Nanobody variants against a prophage protein from Bacilli

Target, the prophage protein or possibly one domain of it: MTKKPYTTWQVGKEEYKLKLTTSAVCKLEENLGVNIVKIFNFNDDFPLPPLKTMLYVLHGAITKYQHGLKFDDVMNIFDDYLDEGHDQMDLLMEVLIPLMQDSGFIPKEEKKAEKVKVLK

Starting nanobody, numbered sequentially along the chain: QVQLVESGGGSVQAGGSLRLSCAASGSINSNYVFGWFRQAPGKEREGVAALLVKYGYTYYADSVKGRFTVSLDNAKNTVYLQMNSLKPEDTALYYCAALNDRFKRRSSVESYDYWGQGTQVTVSA

Computed backbone of the complex, before any changes:
């Protein structure tokens, strides 16, 4: 229904805008040698991709609206994210999966567990 | 330090529905993973569904995807498994399990620390 123009990533007081363009995805798939959807395969029993892979995707998405950020900058932002008490699973579940959905590369049809009040 | 009690099992004809409940007591936090497992006669216990509480993320075995839905009632500390379009091959003893480590394999029996005693589901043709 409503397609978001970007996904937000909050780290400290900074809010980063993320979007995977077609060009960014093509470059990522060239570099990683795999289909980007397979990186985030929800059917895997342990769905946590390698950290470097996740940070490459994040870098590809963050440069759309924050021009000139380098991969090392993204690693430093992620260190700040960790210092706030987050972890790699938080990055995957709260940032990267929504990013893939909002950018149109993973369908939003995949169900999540909902609280009982919502389901009744 | 966590206890789990399943309920809601029973007999139903193929195509029917059942809702299993798993009442959890003790110290539960958002890092917990709840799993539903089942064991048919002569078979090994297998993962059916899982819920990562912190994210509301759900996992389903391919054999039940689209038919089963897991949910959580935070107020009652109760996890549900809604089972629709039941088939005779869904006949099994169903177990609720809990795990306080989001990084472990959620479909693996050995990952889970706490188990209920199980509730029988029987689906007749």
């Amino acid at each position: 229904m409503t397609k978001k123009p970007y996904t937000t990533w909050q780290v400290g007081k900074e809010e980063y805008k993320l979007k995977l363009t077609t060009s960014a995805v093509c470059k990522l798939e060239e570099n990683l040698g795999v289909n980007i959807v397979k990186i985030f395969n929800f059917n895997d029993d342990f769905p946590l991709p390698p950290l470097k892979t996740m940070l490459y995707v994040l870098h590809g998405a963050i440069t759309k609206y924050q021009h000139g950020l380098k991969f090392d900058d993204v690693m430093n932002i992620f260190d700040d994210y960790l210092d706030e008490g987050h972890d790699q699973m938080d990055l995957l579940m709260e940032v990267l999966i929504p990013l893939m959905q909002d950018s149109g590369f993973i369908p939003k049809e995949e169900k999540k567990a909902e609280k009982v009040k919502v389901l009744k | 330090q966590v206890q789990l009690v399943e309920s809601g099992g029973g007999s139903v004809q193929a195509g029917g529905s059942l809702r299993l409940s798993c009442a959890a007591s003790g110290s539960i936090n958002s890092n917990y993973v709840f799993g539903w497992f089942r064991q048919a006669p002569g078979k090994e216990r297998e993962g059916v569904a899982a819920l990562l509480v912190k994210y509301g993320y759900t996992y389903y075995a391919d054999s039940v995807k689209g038919r089963f839905t897991v949910s959580l009632d935070n107020a009652k500390n109760t996890v549900y498994l809604q089972m629709n379009s039941l088939k005779p091959e869904d006949t099994a003893l169903y177990y609720c399990a809990a795990l306080n480590d989001r990084f472990k394999r959620r479909s693996s029996v050995e990952s889970y620390d706490y188990w209920g005693q199980g509730t029988q589901v029987t689906v007749s043709a």

All structures and outcomes here were computed by a prediction model, not measured, and real binding may differ.

Variant 1. L51Y, Y55N and Y57K altered CDR2 of the starting nanobody, the first template. Leu51 had grazed target Ala113, and Tyr57 had rested on target Phe42 and Met93. Tyr55 had packed against the target's helical Met89, Asp90, Met93 and Glu94, hydrogen-bonding to Asp90's side chain and backbone. The variant was predicted to bind far more weakly and had no reliable pose. Two smaller, polar replacements probably covered this largely greasy patch poorly.

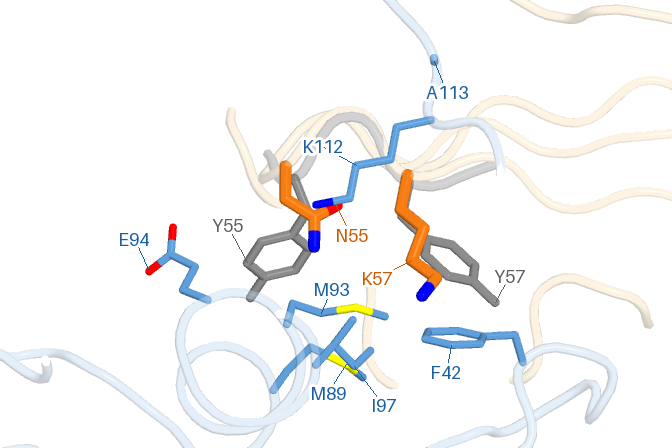
Y57K and Y55N overlaid on the template's pose near target Phe42, Met89 and Met93, with old side chains gray, new ones orange and target residues blue. Each close-up shows one of several predicted models, with close polar atoms joined by dashes; some don't hold up in repeat predictions, and the text doesn't count them.

Variant 2. L51I and Y55L changed the binder's light contact with target Ala113 and its tyrosine on the helix. Binding was predicted to be severely impaired, and the model could not place the nanobody with confidence. Leucine kept position 55 hydrophobic but lacked the ring and hydroxyl, a likelier cause than the conservative change at 51.

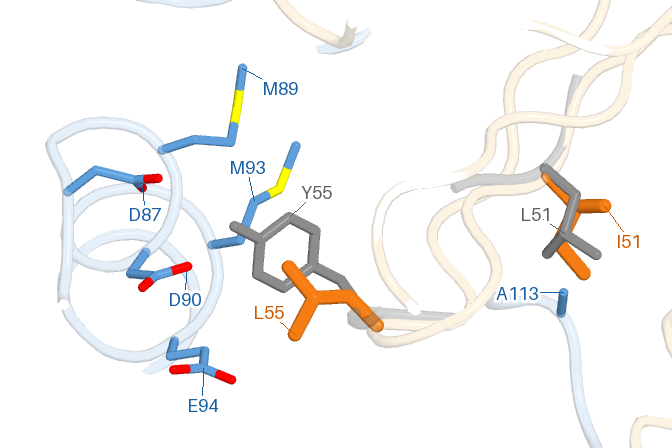
Y55L and L51I overlaid on the template's pose near target Asp90, Met93 and Ala113.

Variant 3. Y55L was combined with G56F and T58Q in CDR2. Gly56 had made a backbone-to-backbone hydrogen bond with target Ala113, on which Thr58 had packed. This combination came out far behind in the prediction, with no dependable pose. Besides the loss of Tyr55, a bulky residue replacing glycine may have distorted the loop.

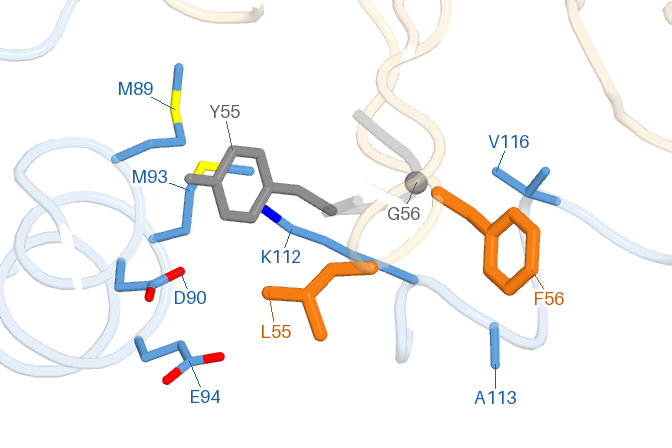
Y55L and G56F with target Met89, Asp90, Met93 and Ala113.

Variant 4. T58K replaced the threonine on target Ala113, and R102E replaced a CDR3 arginine that had formed salt bridges with target Asp87 and Asp90. Affinity was expected to fall sharply. In a shifted pose, Lys58 only brushed target Glu110, while Glu102 packed on target Met89 close to Asp87. Trading attraction for repulsion between carboxylates was a plausible cause.

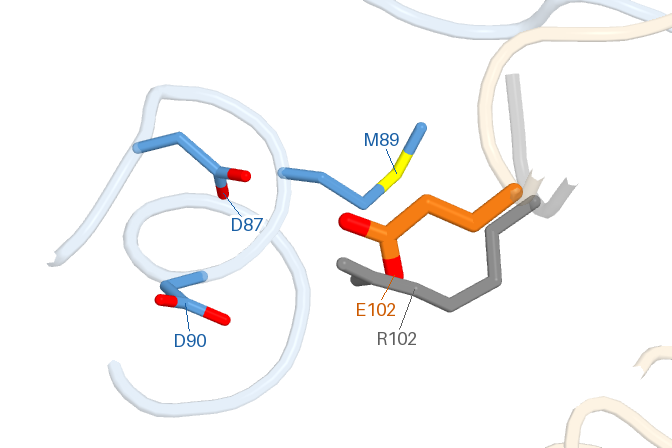
R102E with target Asp87, Met89 and Asp90.

Variant 5. K54N in CDR2 and R102Y in CDR3 replaced both binder residues that had formed salt bridges with target Asp90. By the model, the variant was much less likely to bind, and its placement was uncertain. Removing both positive charges may have left this acidic patch without enough compensation.

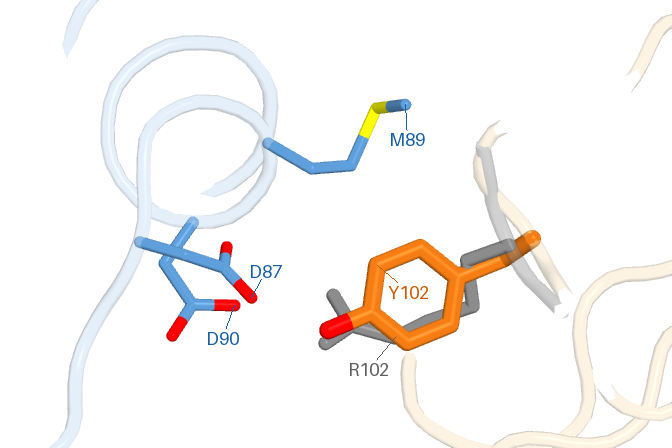
R102Y overlaid on the template's pose near target Asp87, Met89 and Asp90.

Variant 6. Y55F removed the hydroxyl from the tyrosine bonded to target Asp90, and F103I replaced a CDR3 ring that had lain against target Leu48, Asp87 and Met89. The pair was predicted to impair binding greatly, and no trustworthy pose emerged. The lost hydrogen bonding, the smaller side chain at 103, or both could have been responsible.

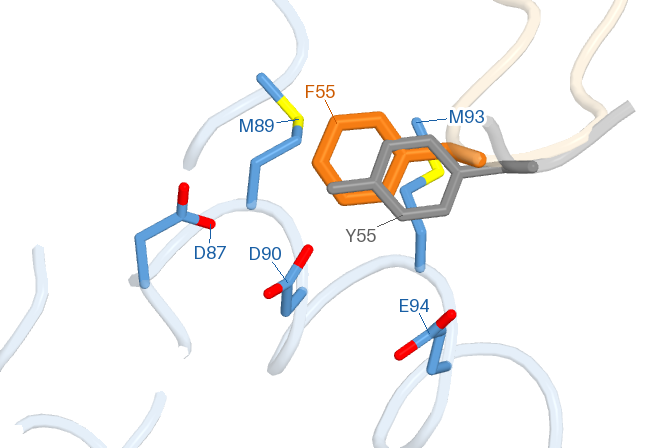
Y55F overlaid on the template's pose near target Met89, Asp90 and Met93.

Variant 7. L52I in CDR2 accompanied F103W and S108H in CDR3. Leu52 and Ser108 had only skimmed target Met93 and Asp45, respectively, while Phe103 had packed on target Leu48, Asp87 and Met89. Predicted binding was about unchanged, so the template stayed. As the pose shifted, Trp103 kept those partners, added target Phe46 and hydrogen-bonded to Asp87. His108 bonded to target Asp45, and Ile52 made no lasting contact. A larger ring seemed tolerated at 103, though the added contacts brought no net gain.

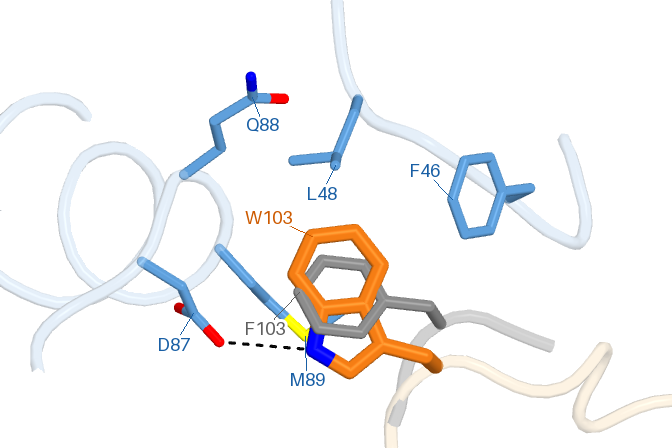
F103W with target Phe46, Leu48, Asp87 and Met89.

Variant 8. G56D, R102Y and R106P replaced the glycine bonded to target Ala113, the arginine bridging target Asp87 and Asp90, and a CDR3 arginine resting on target Pro47. The variant came out level in the prediction and was not kept. The pose moved, with Asp56 and Pro106 only grazing target Lys111 and Asp44, respectively. Tyr102 hydrogen-bonded to target Asp87 and packed on it and Met89, perhaps offsetting the losses. Tyrosine was evidently tolerable here, which cast suspicion on K54N in variant 5.

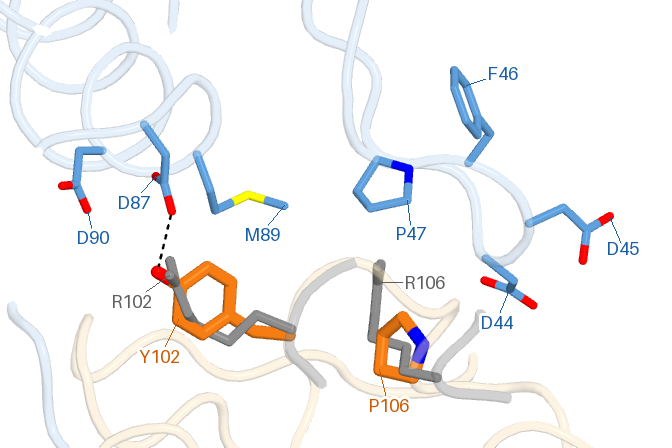
R106P and R102Y with target Asp44, Pro47, Asp87 and Met89.

Variant 9. R102Y was paired with S107L in CDR3, where Ser107 had hydrogen-bonded to target Asp45 through both backbone and side chain. These mutations were expected to enhance affinity, and the variant became the template. In an adjusted pose, Tyr102 again bonded to target Asp87 and packed on Asp87 and Met89. Leu107 merely brushed target Asp45, and binder Tyr59 gained packing on target Asp44. Tyrosine's ring and hydroxyl may have suited the neighboring methionine and aspartate, but neither mutation was tested alone.

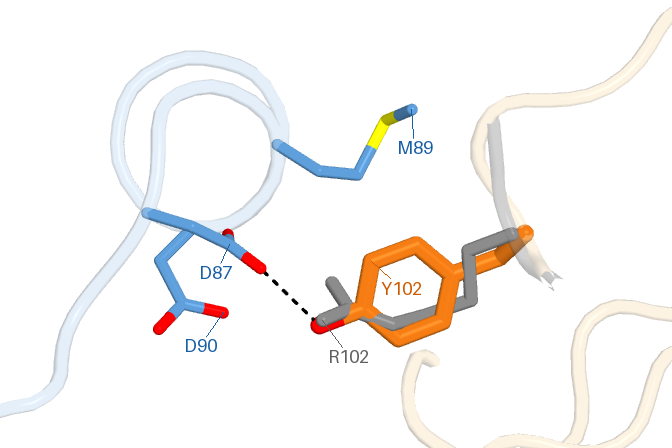
R102Y beside target Asp87, Met89 and Asp90.

Variant 10. L52M, T58V and Y59H altered CDR2, where Leu52 had grazed target Met93, Thr58 had packed on target Ala113, and Tyr59 had lain against target Asp44. The variant was predicted to bind more tightly, and all three mutations joined the template. The pose shifted, bringing Met52 onto target Met89 and His59 onto target Asn43, with Val58 lightly touching target Lys111. Flexible methionine may have filled out the hydrophobic contact, although the gain belonged to the set.

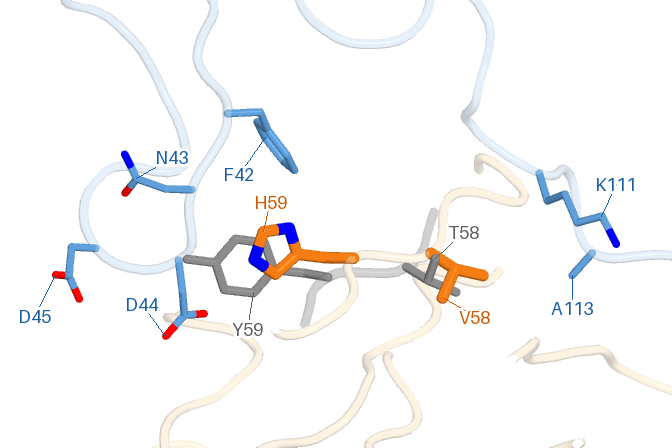
Y59H and T58V with target Asn43, Asp44, Lys111 and Ala113.

Variant 11. Y55F and F103K changed the tyrosine bonded to target Asp90 and the phenylalanine on target Leu48, Asp87 and Met89. The model rated binding far less likely and settled on no convincing pose. Lysine might have complemented Asp87, but probably could not replace a ring's packing, and the missing hydroxyl at 55 was again a suspect.

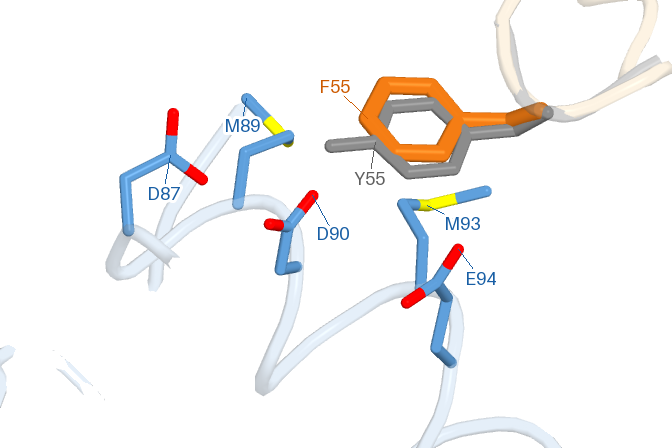
Y55F overlaid on the template's pose near target Asp90, Met93 and Glu94.

Variant 12. G56K, Y57H and S108E were introduced together. Gly56 had bonded to target Ala113's backbone, Tyr57 had packed on target Met93 and Glu110, and Ser108 had made no consistent contact. A large reduction in affinity was expected. In the altered pose, Lys56 found no stable partner, His57 kept only target Met93, and binder Tyr102 stopped packing on target Asp87. Glu108 sat near target Asp45, so charge repulsion may have compounded these losses.

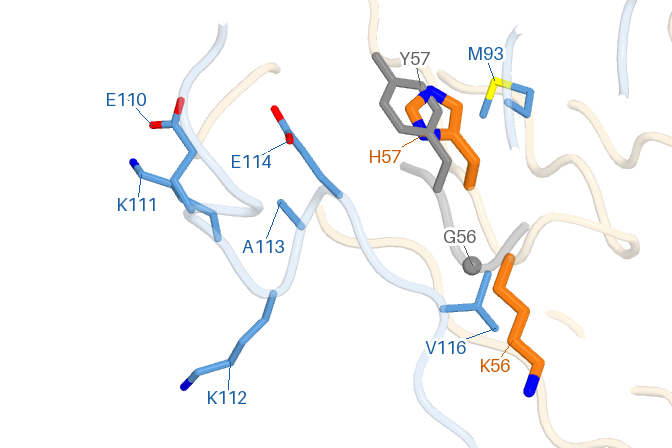
Y57H and G56K with target Met93, Glu110 and Ala113.

Variant 13. M52L, H59Y and Y102R restored three starting residues. Met52 had packed on target Met89, His59 on target Asn43, and Tyr102 on target Met89 and Asp87, with a hydrogen bond to the latter. The reversion came out behind in the prediction. Arg102 regained its salt bridges with target Asp87 and Asp90, Leu52 only skimmed target Met93, and Tyr59 lay on target Ala113. The packing around Met89 may have been worth more than the recovered charge pairs.

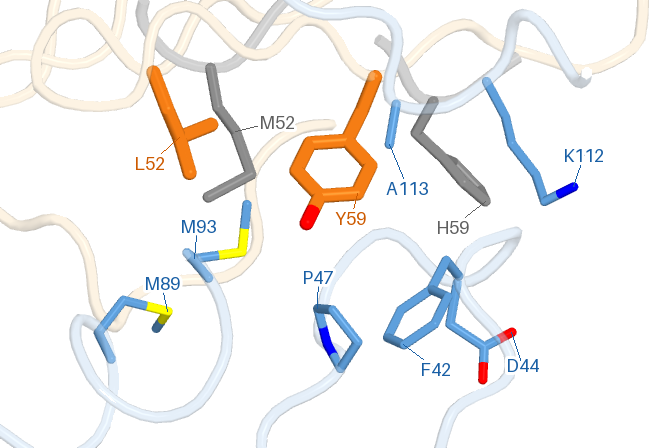
H59Y and M52L with target Met89, Met93 and Ala113.

Variant 14. H59Y replaced the histidine on target Asn43, alongside R105K and R106V in CDR3. Arg105 had packed on target Asp45, and Arg106 had lightly touched target Asp44 and Pro47. Much weaker binding was predicted. The pose shifted, placing Tyr59 on target Pro47 and Met93, while Lys105 packed on target Asp44 and Asp45 and formed a salt bridge with the latter. Binder Met52 gained target Met93, but Val106 had no regular partner and Tyr102 lost its packing on target Asp87. These mixed changes did not clearly explain so large a drop.

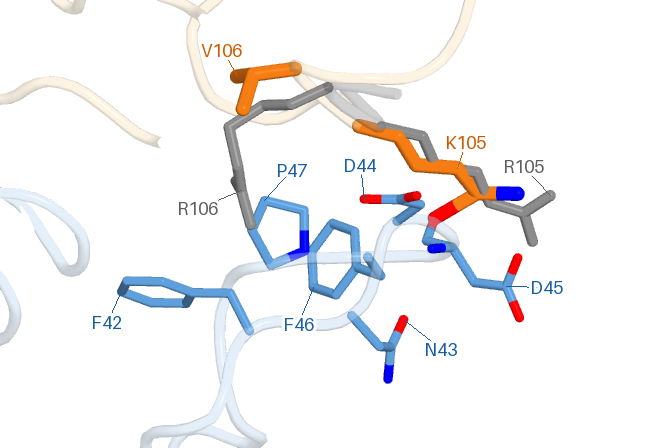
R105K and R106V with target Asp44, Asp45 and Pro47.

Variant 15. K54Y, Y55W and L107R replaced the lysine paired with target Asp90, the tyrosine on the helix, and a leucine with no persistent contact. They were predicted to impair binding severely, leaving the pose unresolved. The mutations removed two of Asp90's partners, and tryptophan may also have been too bulky at 55.

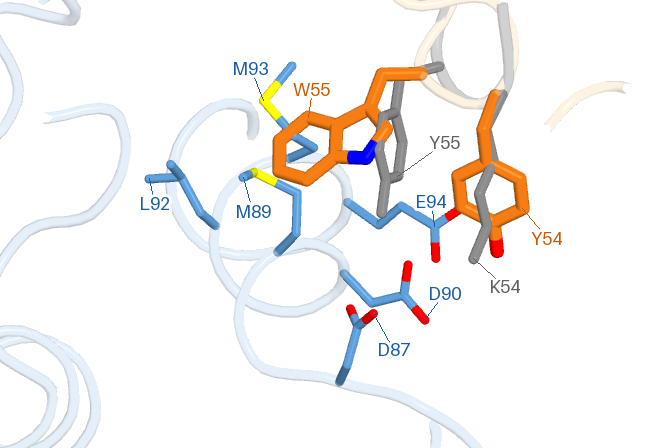
Y55W and K54Y overlaid on the template's pose near target Met89, Asp90 and Met93.

The best design overall was variant 10, carrying L52M, T58V, Y59H, R102Y and S107L. It was predicted to bind better than the starting nanobody, with moderate confidence in the interface.

Final sequence: QVQLVESGGGSVQAGGSLRLSCAASGSINSNYVFGWFRQAPGKEREGVAALMVKYGYVHYADSVKGRFTVSLDNAKNTVYLQMNSLKPEDTALYYCAALNDYFKRRLSVESYDYWGQGTQVTVSA

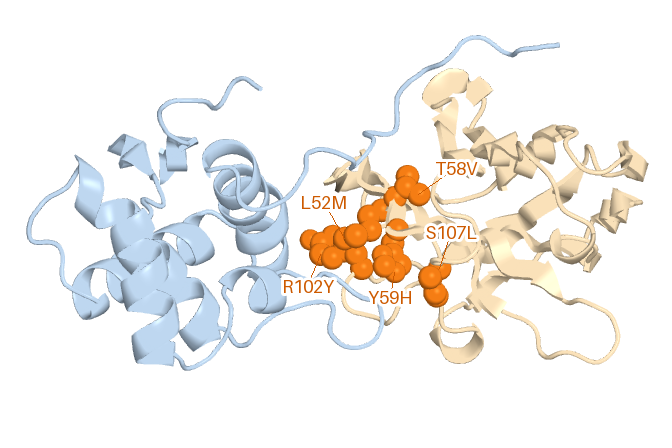
The final complex, with the target pale blue, the nanobody pale orange and side chains differing from the start as orange spheres.

The predictions favored a binder that covered the target's Met89 and Met93 while offering hydrogen bonds or positive charge to its Asp87 and Asp90. Binder Tyr55 supplied both packing and hydrogen bonds, and Lys54 paired with Asp90. Every variant that changed either fared far worse, though always alongside other mutations. The preferred surroundings were tyrosine at 57 and 102, an aromatic ring at 103, and methionine at 52.

At the edges, the favored design kept binder Gly56 against target Ala113, His59 on target Asn43 and Arg105 on target Asp45, with framework Arg19 on target Leu119. The predictions argued against acidic side chains near target Asp87 or Asp45, against giving up the rings at binder positions 55 and 103, and against assuming that an extra salt bridge or contact means a better design.